Student: A tryptophan, the largest of the side chains, sits on a helical face of our target, a DUF6673 domain-containing protein from Lachnospiraceae. The binder is a nanobody, numbered sequentially along its chain.

The target sequence is: MFIWNGEKLAFNFLDADMMKKFNDASKEMWKELGEYEEKNVKDGMMGPEGVANESEIMSRFFDAVFGEGSADKIFTAKHDLTERTKAVKKLYSIRDSQLADHEKRVNELSKLLGAE

The starting nanobody is: QVQLVESGGGLAKPGGSLRLSCVATGTIYKILFMGWYRQAPGKDRELVAEITGGGLIYYADSVKGRFTISRDDAKNAVYLQMSDLKSEDTAVYYCNIFAELGPSAFSEFSQYWGQGTRVTVSS

A model of the two together, with the target as the first chain:
């Protein structure tokens, strides 16, 4: 479950369809961000247009993972890049937690089977 | 298997300067964000400055114009040059990275934190 600004979006990384959506959307987002920054960032600087463009790239990531319109539903400002960066990091942390929980379940099942 | 080692904290007077360093070691495929957070006693941890793999830099409003972040990709290092220090900058400073470790389907991207380096600004 991903929660942002009180909005709850279903997220199960151990669902094959969700895993594919997340992985594909992640690759596209990081590619687009890298390409934009390489072309448009000078000495670590980017103006309001850059903030807007990267905010839109991150919004498309959330729409690709959770469905069209999701970014508009969860984010408070149209082009708040800081909010979006925090949300991306939170979603990756949830993925990592789900992977860790899955490893615990597999280990517990192995112990039960070995105890037979 | 990534470890972050911070250094450069210590005691400074108001108006003084310090330079924080953080070196990431271990198996790293691509670093996406490098940055500094801080936590003052009784407060939540807050983002201070961050630099992306493409070189985009973010500063908290409270440090903008006084702090400068930079990275050295050859050393997997990030630096925070702190100038015009104020008592409100007193905190434990944590290095943070967000990185890709390899092509594994399960652990493609992860966050790592340093142990923290204390900065004290007092008369």
């Amino acid at each position: 479950m991903f929660i942002w600004n009180g909005e709850k979006l279903a997220f199960n990384f151990l669902d094959a369809d969700m895993m594919k959506k997340f992985n594909d959307a992640s690759k596209e987002m990081w590619k687009e961000l890298g390409e934009y920054e390489e072309k448009n960032v000078k000495d670590g600087m980017m103006g309001p247009e850059g903030v807007a463009n990267e905010s839109e790239i991150m919004s498309r990531f959330f729409d690709a993972v959770f469905g069209e319109g999701s970014a508009d539903k969860i984010f408070t400002a149209k082009h708040d890049l800081t909010e979006r960066t925090k949300a991306v990091k939170k979603l990756y942390s949830i993925r990592d937690s789900q992977l860790a929980d899955h490893e615990k379940r597999v280990n517990e099942l192995s112990k039960l089977l070995g105890a037979e | 298997q990534v470890q972050l080692v911070e250094s450069g904290g210590g005691l400074a007077k108001p108006g003084g300067s310090l330079r924080l360093s953080c070196v990431a070691t271990g198996t790293i495929y691509k670093i996406l964000f490098m940055g500094w957070y801080r936590q003052a006693p009784g407060k939540d941890r807050e983002l201070v400055a961050e630099i992306t793999g493409g070189g985009l830099i973010y500063y908290a409003d409270s440090v903008k114009g006084r702090f400068t972040i930079s990275r050295d990709d050859a050393k997997n290092a990030v630096y925070l040059q702190m100038s015009d220090l104020k008592s409100e900058d007193t905190a434990v400073y944590y290095c943070n990275i967000f990185a890709e470790l390899g092509p594994s389907a399960f652990s493609e991207f992860s966050q790592y934190w340093g142990q923290g380096t204390r900065v004290t600004v007092s008369s």

Tutor: Every structure and binding effect here is computed, not measured. We compare each variant with the reference, the best design so far.

Student: Is there any binding penalty from Q111E, in CDR3?

Tutor: Yes, a predicted penalty. Neither design docks convincingly, so contacts cannot explain it.

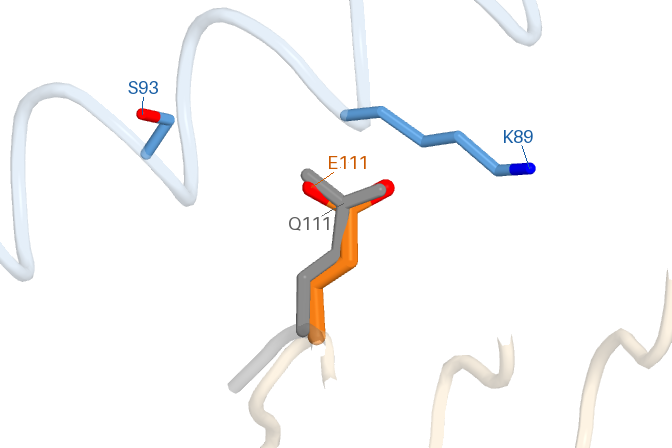
Q111E is shown with target Lys89 and Ser93, with the old side chain gray, the new one orange and target residues blue. The close-ups each come from a single predicted structure, whose polar contacts are dashed; the text counts only contacts that most of the models share.

Student: Would swapping the reference for the F106Q variant improve our hit?

Tutor: Yes, a large predicted improvement, and it becomes the reference. The complex now settles into a pose, yet Gln106 in CDR3 makes no consistent target contact. Replacing the aromatic ring may help indirectly, perhaps through loop shape.

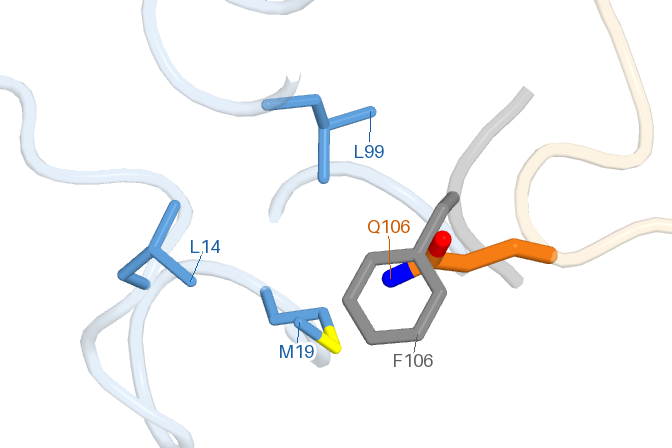
F106Q is shown with target Leu14, Met19 and Leu99.

Student: Is complex formation favoured or disfavoured by S107Y?

Tutor: Favoured in the model, so we keep it. In CDR3, Ser107 only grazes target Arg95 and Leu99, whereas tyrosine rests against target Phe13 and Leu99. Its ring probably covers hydrophobic surface beyond serine's reach.

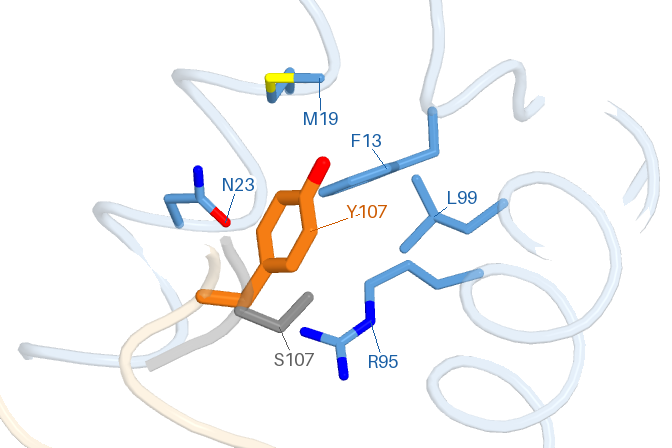
S107Y is shown with target Phe13, Arg95 and Leu99.

Student: Would T52I/L56V, both in CDR2, leave the nanobody binding any differently?

Tutor: Yes, it is predicted to bind more strongly, and both mutations carry forward. Thr52 hydrogen-bonds to target Glu37, while Ile52 lies against target Leu81 and Thr85. Val56 keeps leucine's contacts with target Met45 and Met46 but gives up Val41.

The pose shifts too. Binder Phe33 leaves target Met58 and gains Lys89, and a backbone hydrogen bond from binder Ile57 to target Gly44 gives way to one from binder Gly54 to target Met46. The loop may fit better, but neither mutation can take the credit alone.

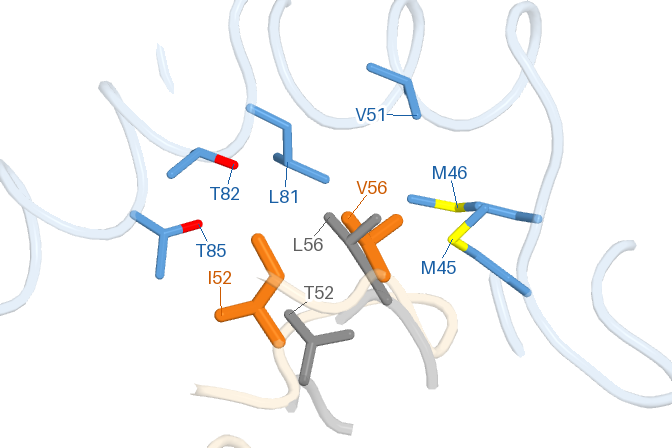
T52I/L56V is shown with target Met45, Met46, Leu81 and Thr85, the old binder laid onto the new pose.

Student: Should I prioritize N96K when choosing which binders to make?

Tutor: No, predicted binding falls sharply. Asn96 in CDR3 hydrogen-bonds to target Lys89, and with lysine there is no reliable pose. A likely cause is that it replaces a hydrogen-bond acceptor with a positive charge facing another.

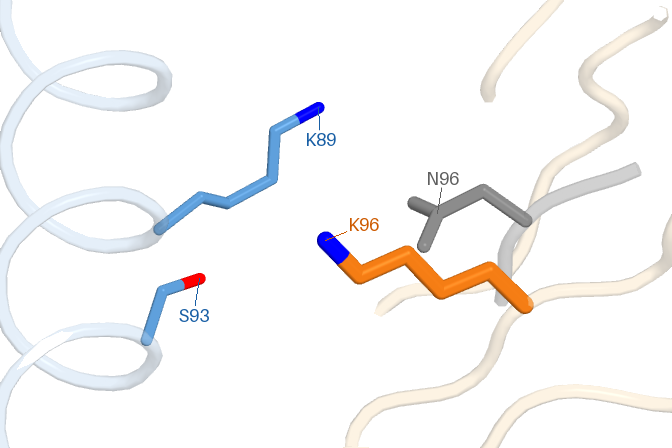
N96K is shown with target Lys89 and Ser93.

Student: Which way does binding move with G55L?

Tutor: Steeply downward in the prediction. Gly55 in CDR2 just brushes target Gly44 and Met45. Leucine reaches target Met46, but the pose moves, and binder Gly54 loses its backbone bond to that methionine. Binder Ile52 and Val56 also lose packing, which new contacts by Phe33 and Ile57 apparently cannot repay.

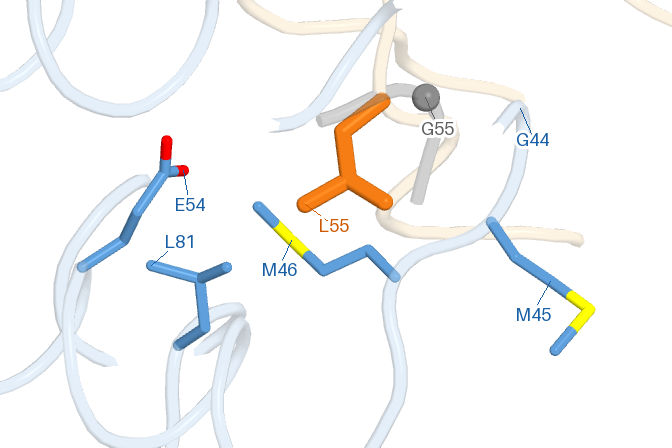
G55L is shown with target Gly44, Met45 and Met46.

Student: Does G53R carry a binding penalty?

Tutor: Yes, a heavy predicted one. Gly53 in CDR2 lightly touches target Glu37, Met46, Glu54 and Leu81. Arginine meets target Leu33 and forms a salt bridge with Glu37, which sounds helpful, so the contacts leave the loss unexplained. The space may be too tight.

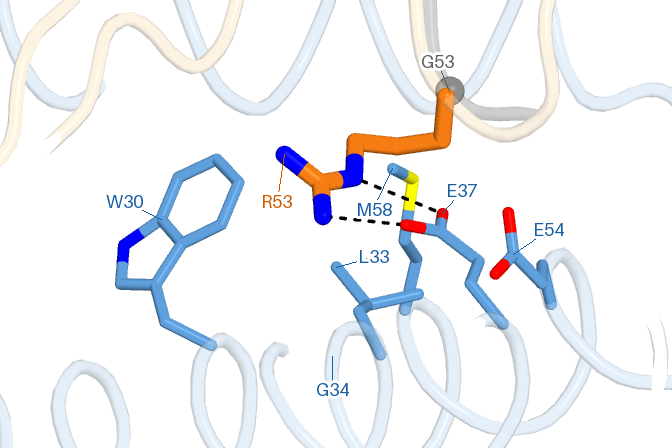
G53R is shown with target Leu33, Glu37 and Glu54.

Student: Would the Y107F variant improve on the reference?

Tutor: No, it is a lateral change in the model, so tyrosine stays. In the reference, Tyr107 now lies against target Arg95 and Leu99. Phenylalanine keeps both and adds Phe13, suggesting that the ring matters more than the hydroxyl.

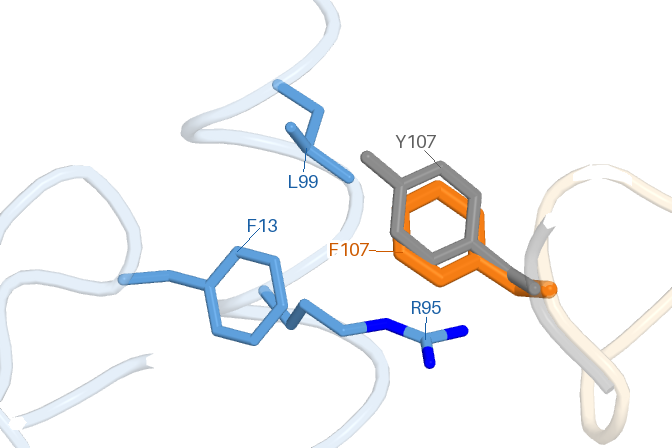
Y107F is shown with target Phe13, Arg95 and Leu99.

Student: Does G54M/S110N favour or disfavour the complex?

Tutor: The prediction strongly disfavours it, leaving no dependable pose. In the reference, the Gly54 backbone hydrogen-bonds to target Glu37 and the Met46 backbone, while Ser110 in CDR3 skims target Arg95 and Asp96. Methionine could crowd that close backbone approach, but the mutations cannot be separated here.

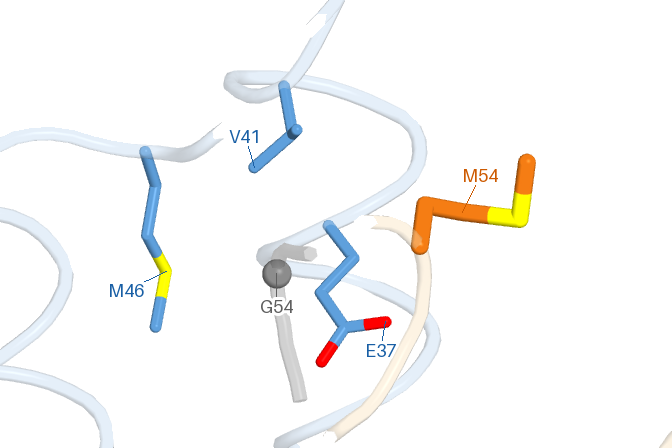
G54M is shown with target Glu37, Val41 and Met46, the variant laid onto the earlier pose.

Student: Would L32N, in CDR1, bind any differently from the reference?

Tutor: Yes, more weakly, as modelled. Both side chains touch target Trp30, but a polar amide is probably a poorer partner for its ring than leucine. Binder Tyr107 also loses its contact with target Leu99.

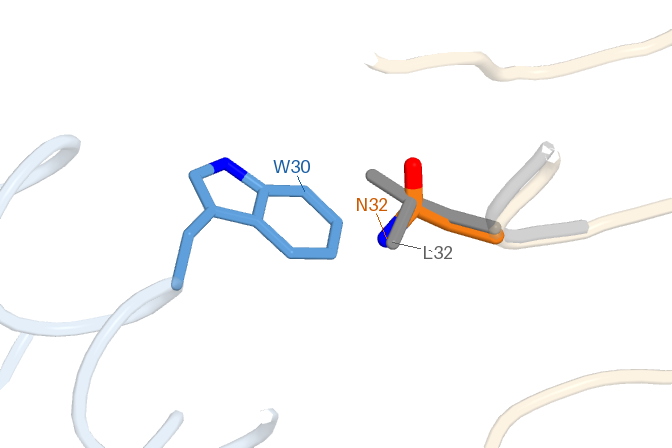
L32N is shown with target Trp30.

Student: Should G55A/Q111I be a priority?

Tutor: No, expected binding drops a long way. Gln111 hydrogen-bonds to target Ser93 and the Lys89 backbone. Isoleucine's side chain cannot, and instead leans on target Lys89 and Tyr92. Ala55 reaches target Met46, but the pose shifts and binder Gly54 again loses its bond to that residue, though other hydrogen bonds form. Either mutation could be responsible.

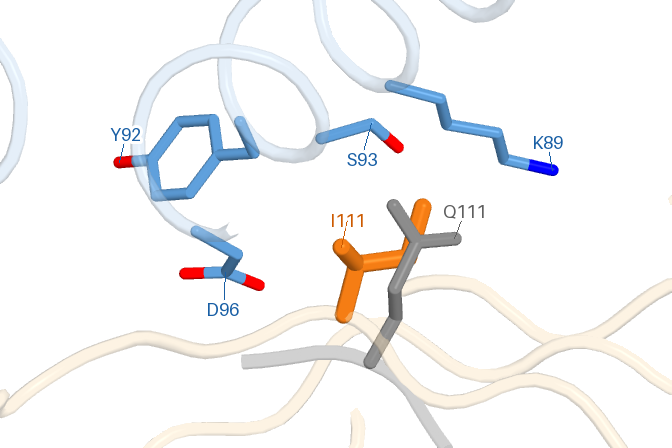
Q111I is shown with target Lys89, Tyr92 and Ser93.

Student: In which direction does G55R/S110R move binding?

Tutor: There is essentially no predicted change, and the reference stands. Arg55 forms a salt bridge with target Glu37 and touches Lys42 and Met46, while Arg110 sits near the like charge of target Arg95. In the shifted pose, binder Lys30 pairs with target Glu38, but binder Gly54 loses its bond to Glu37. Gains and losses may cancel. Evidently, position 55 can hold a large residue in some settings.

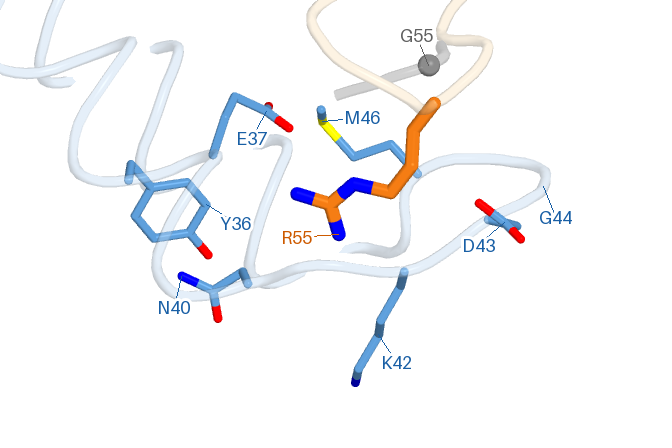
G55R is shown with target Glu37, Lys42 and Met46.

Student: Is there any cost to binding from G54Y?

Tutor: Yes, a large predicted cost, with no credible pose left. This time Gly54 changes alone. As with methionine, a bulky side chain plausibly keeps the backbone from reaching target Glu37 and Met46.

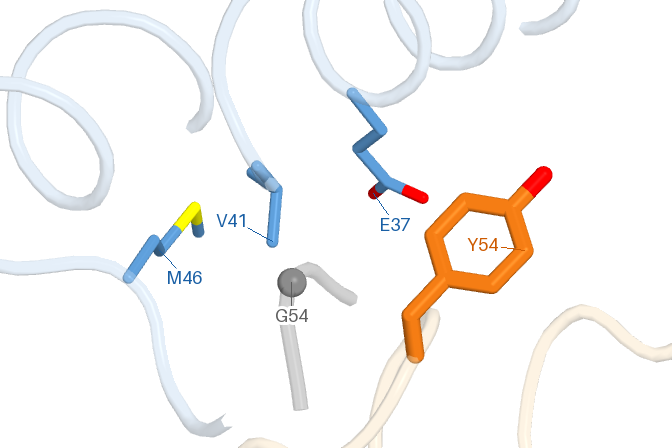
G54Y is shown with target Glu37, Val41 and Met46, the variant laid onto the earlier pose.

Student: Would switching to F109E improve our hit?

Tutor: No, it is a major predicted setback. Phe109 in CDR3 nestles against target Trp30 and Tyr92, and its backbone hydrogen-bonds to target Arg95. Glutamate holds no lasting contact, the pose moves, and binder Gly54 loses its hydrogen bonds. This aromatic patch seems to anchor the wider interface and to suit a charge poorly.

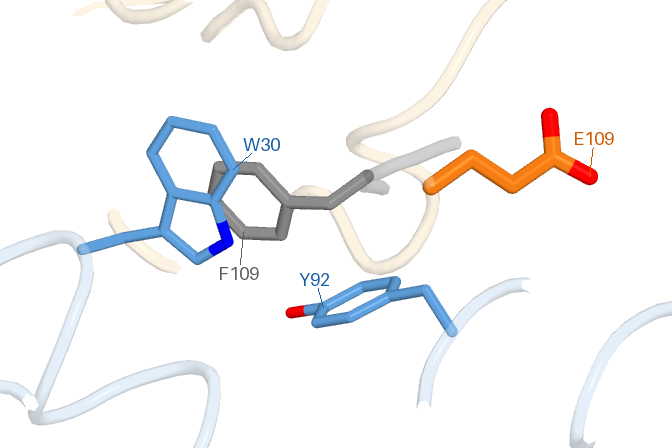
F109E is shown with target Trp30 and Tyr92.

Student: Is complex formation helped or hindered by S110I?

Tutor: Greatly hindered in the model, which finds no convincing pose. Ser110 hardly touches target Arg95 and Asp96, so lost contacts explain little. A branched hydrophobic residue may suit this polar spot or the loop's shape badly. Size alone seems insufficient, since arginine is tolerated alongside G55R.

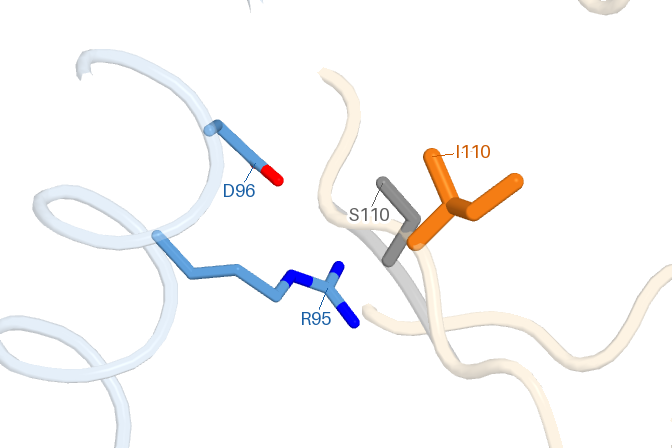
S110I is shown with target Arg95 and Asp96.

Student: Would F33D/A99V change how the nanobody binds?

Tutor: Yes, predicted binding is much weaker, with no trustworthy pose. Phe33 in CDR1 lies against target Trp30, Thr85 and Lys89, while Ala99 in CDR3 has no regular target contact. Trading the ring for a small charged group is the likelier cause, although valine could also disturb its loop.

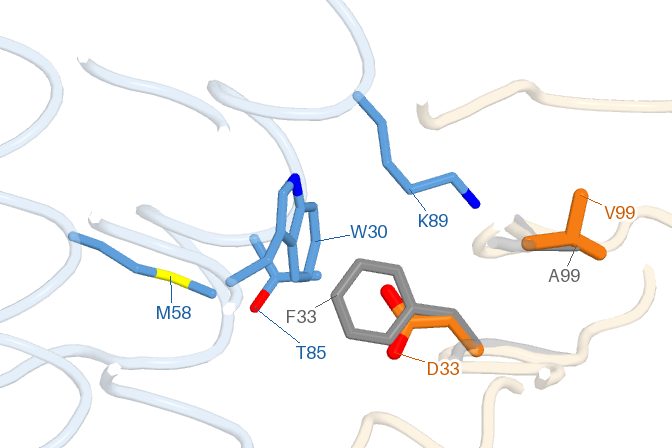
F33D/A99V is shown with target Trp30, Thr85 and Lys89, the variant laid onto the earlier pose.

Student: Which design is best overall?

Tutor: The one carrying T52I/L56V/F106Q/S107Y. It is predicted to bind far better than the start, with a confidently modelled interface.

Its sequence is: QVQLVESGGGLAKPGGSLRLSCVATGTIYKILFMGWYRQAPGKDRELVAEIIGGGVIYYADSVKGRFTISRDDAKNAVYLQMSDLKSEDTAVYYCNIFAELGPSAQYEFSQYWGQGTRVTVSS

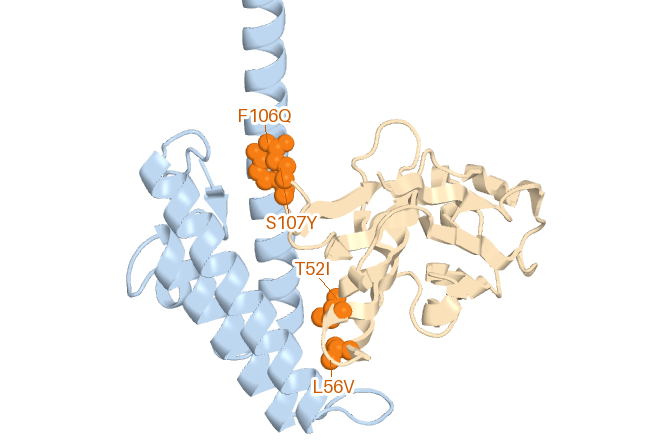
The final complex is shown with the target pale blue, the binder pale orange and the side chains that differ from the start as orange spheres.

Student: So what does this target want from a binder?

Tutor: The predictions favour hydrophobic cover for target Trp30, from binder Leu32, Phe33, Phe98 and Phe109, the last two also meeting target Tyr92. Target Lys89 takes polar or acidic partners: binder Tyr37, Glu50 and Asn96, with Gln111 bonding to its backbone. Binder Phe98, Tyr37 and Glu50 are never varied, so their roles rest on the modelled structure.

In CDR2, the predictions favour Ile52 and Val56 together, against target Leu81, Thr85, Met45 and Met46, with glycines at 53 and 54 letting the backbone come close. In CDR3, they favour an aromatic ring at 107 near target Leu99, and glutamine over phenylalanine at 106.

They argue against bulk at binder positions 53 and 54, leucine at 55, isoleucine at 110, a positive charge at 96, and polar replacements for the residues covering target Trp30.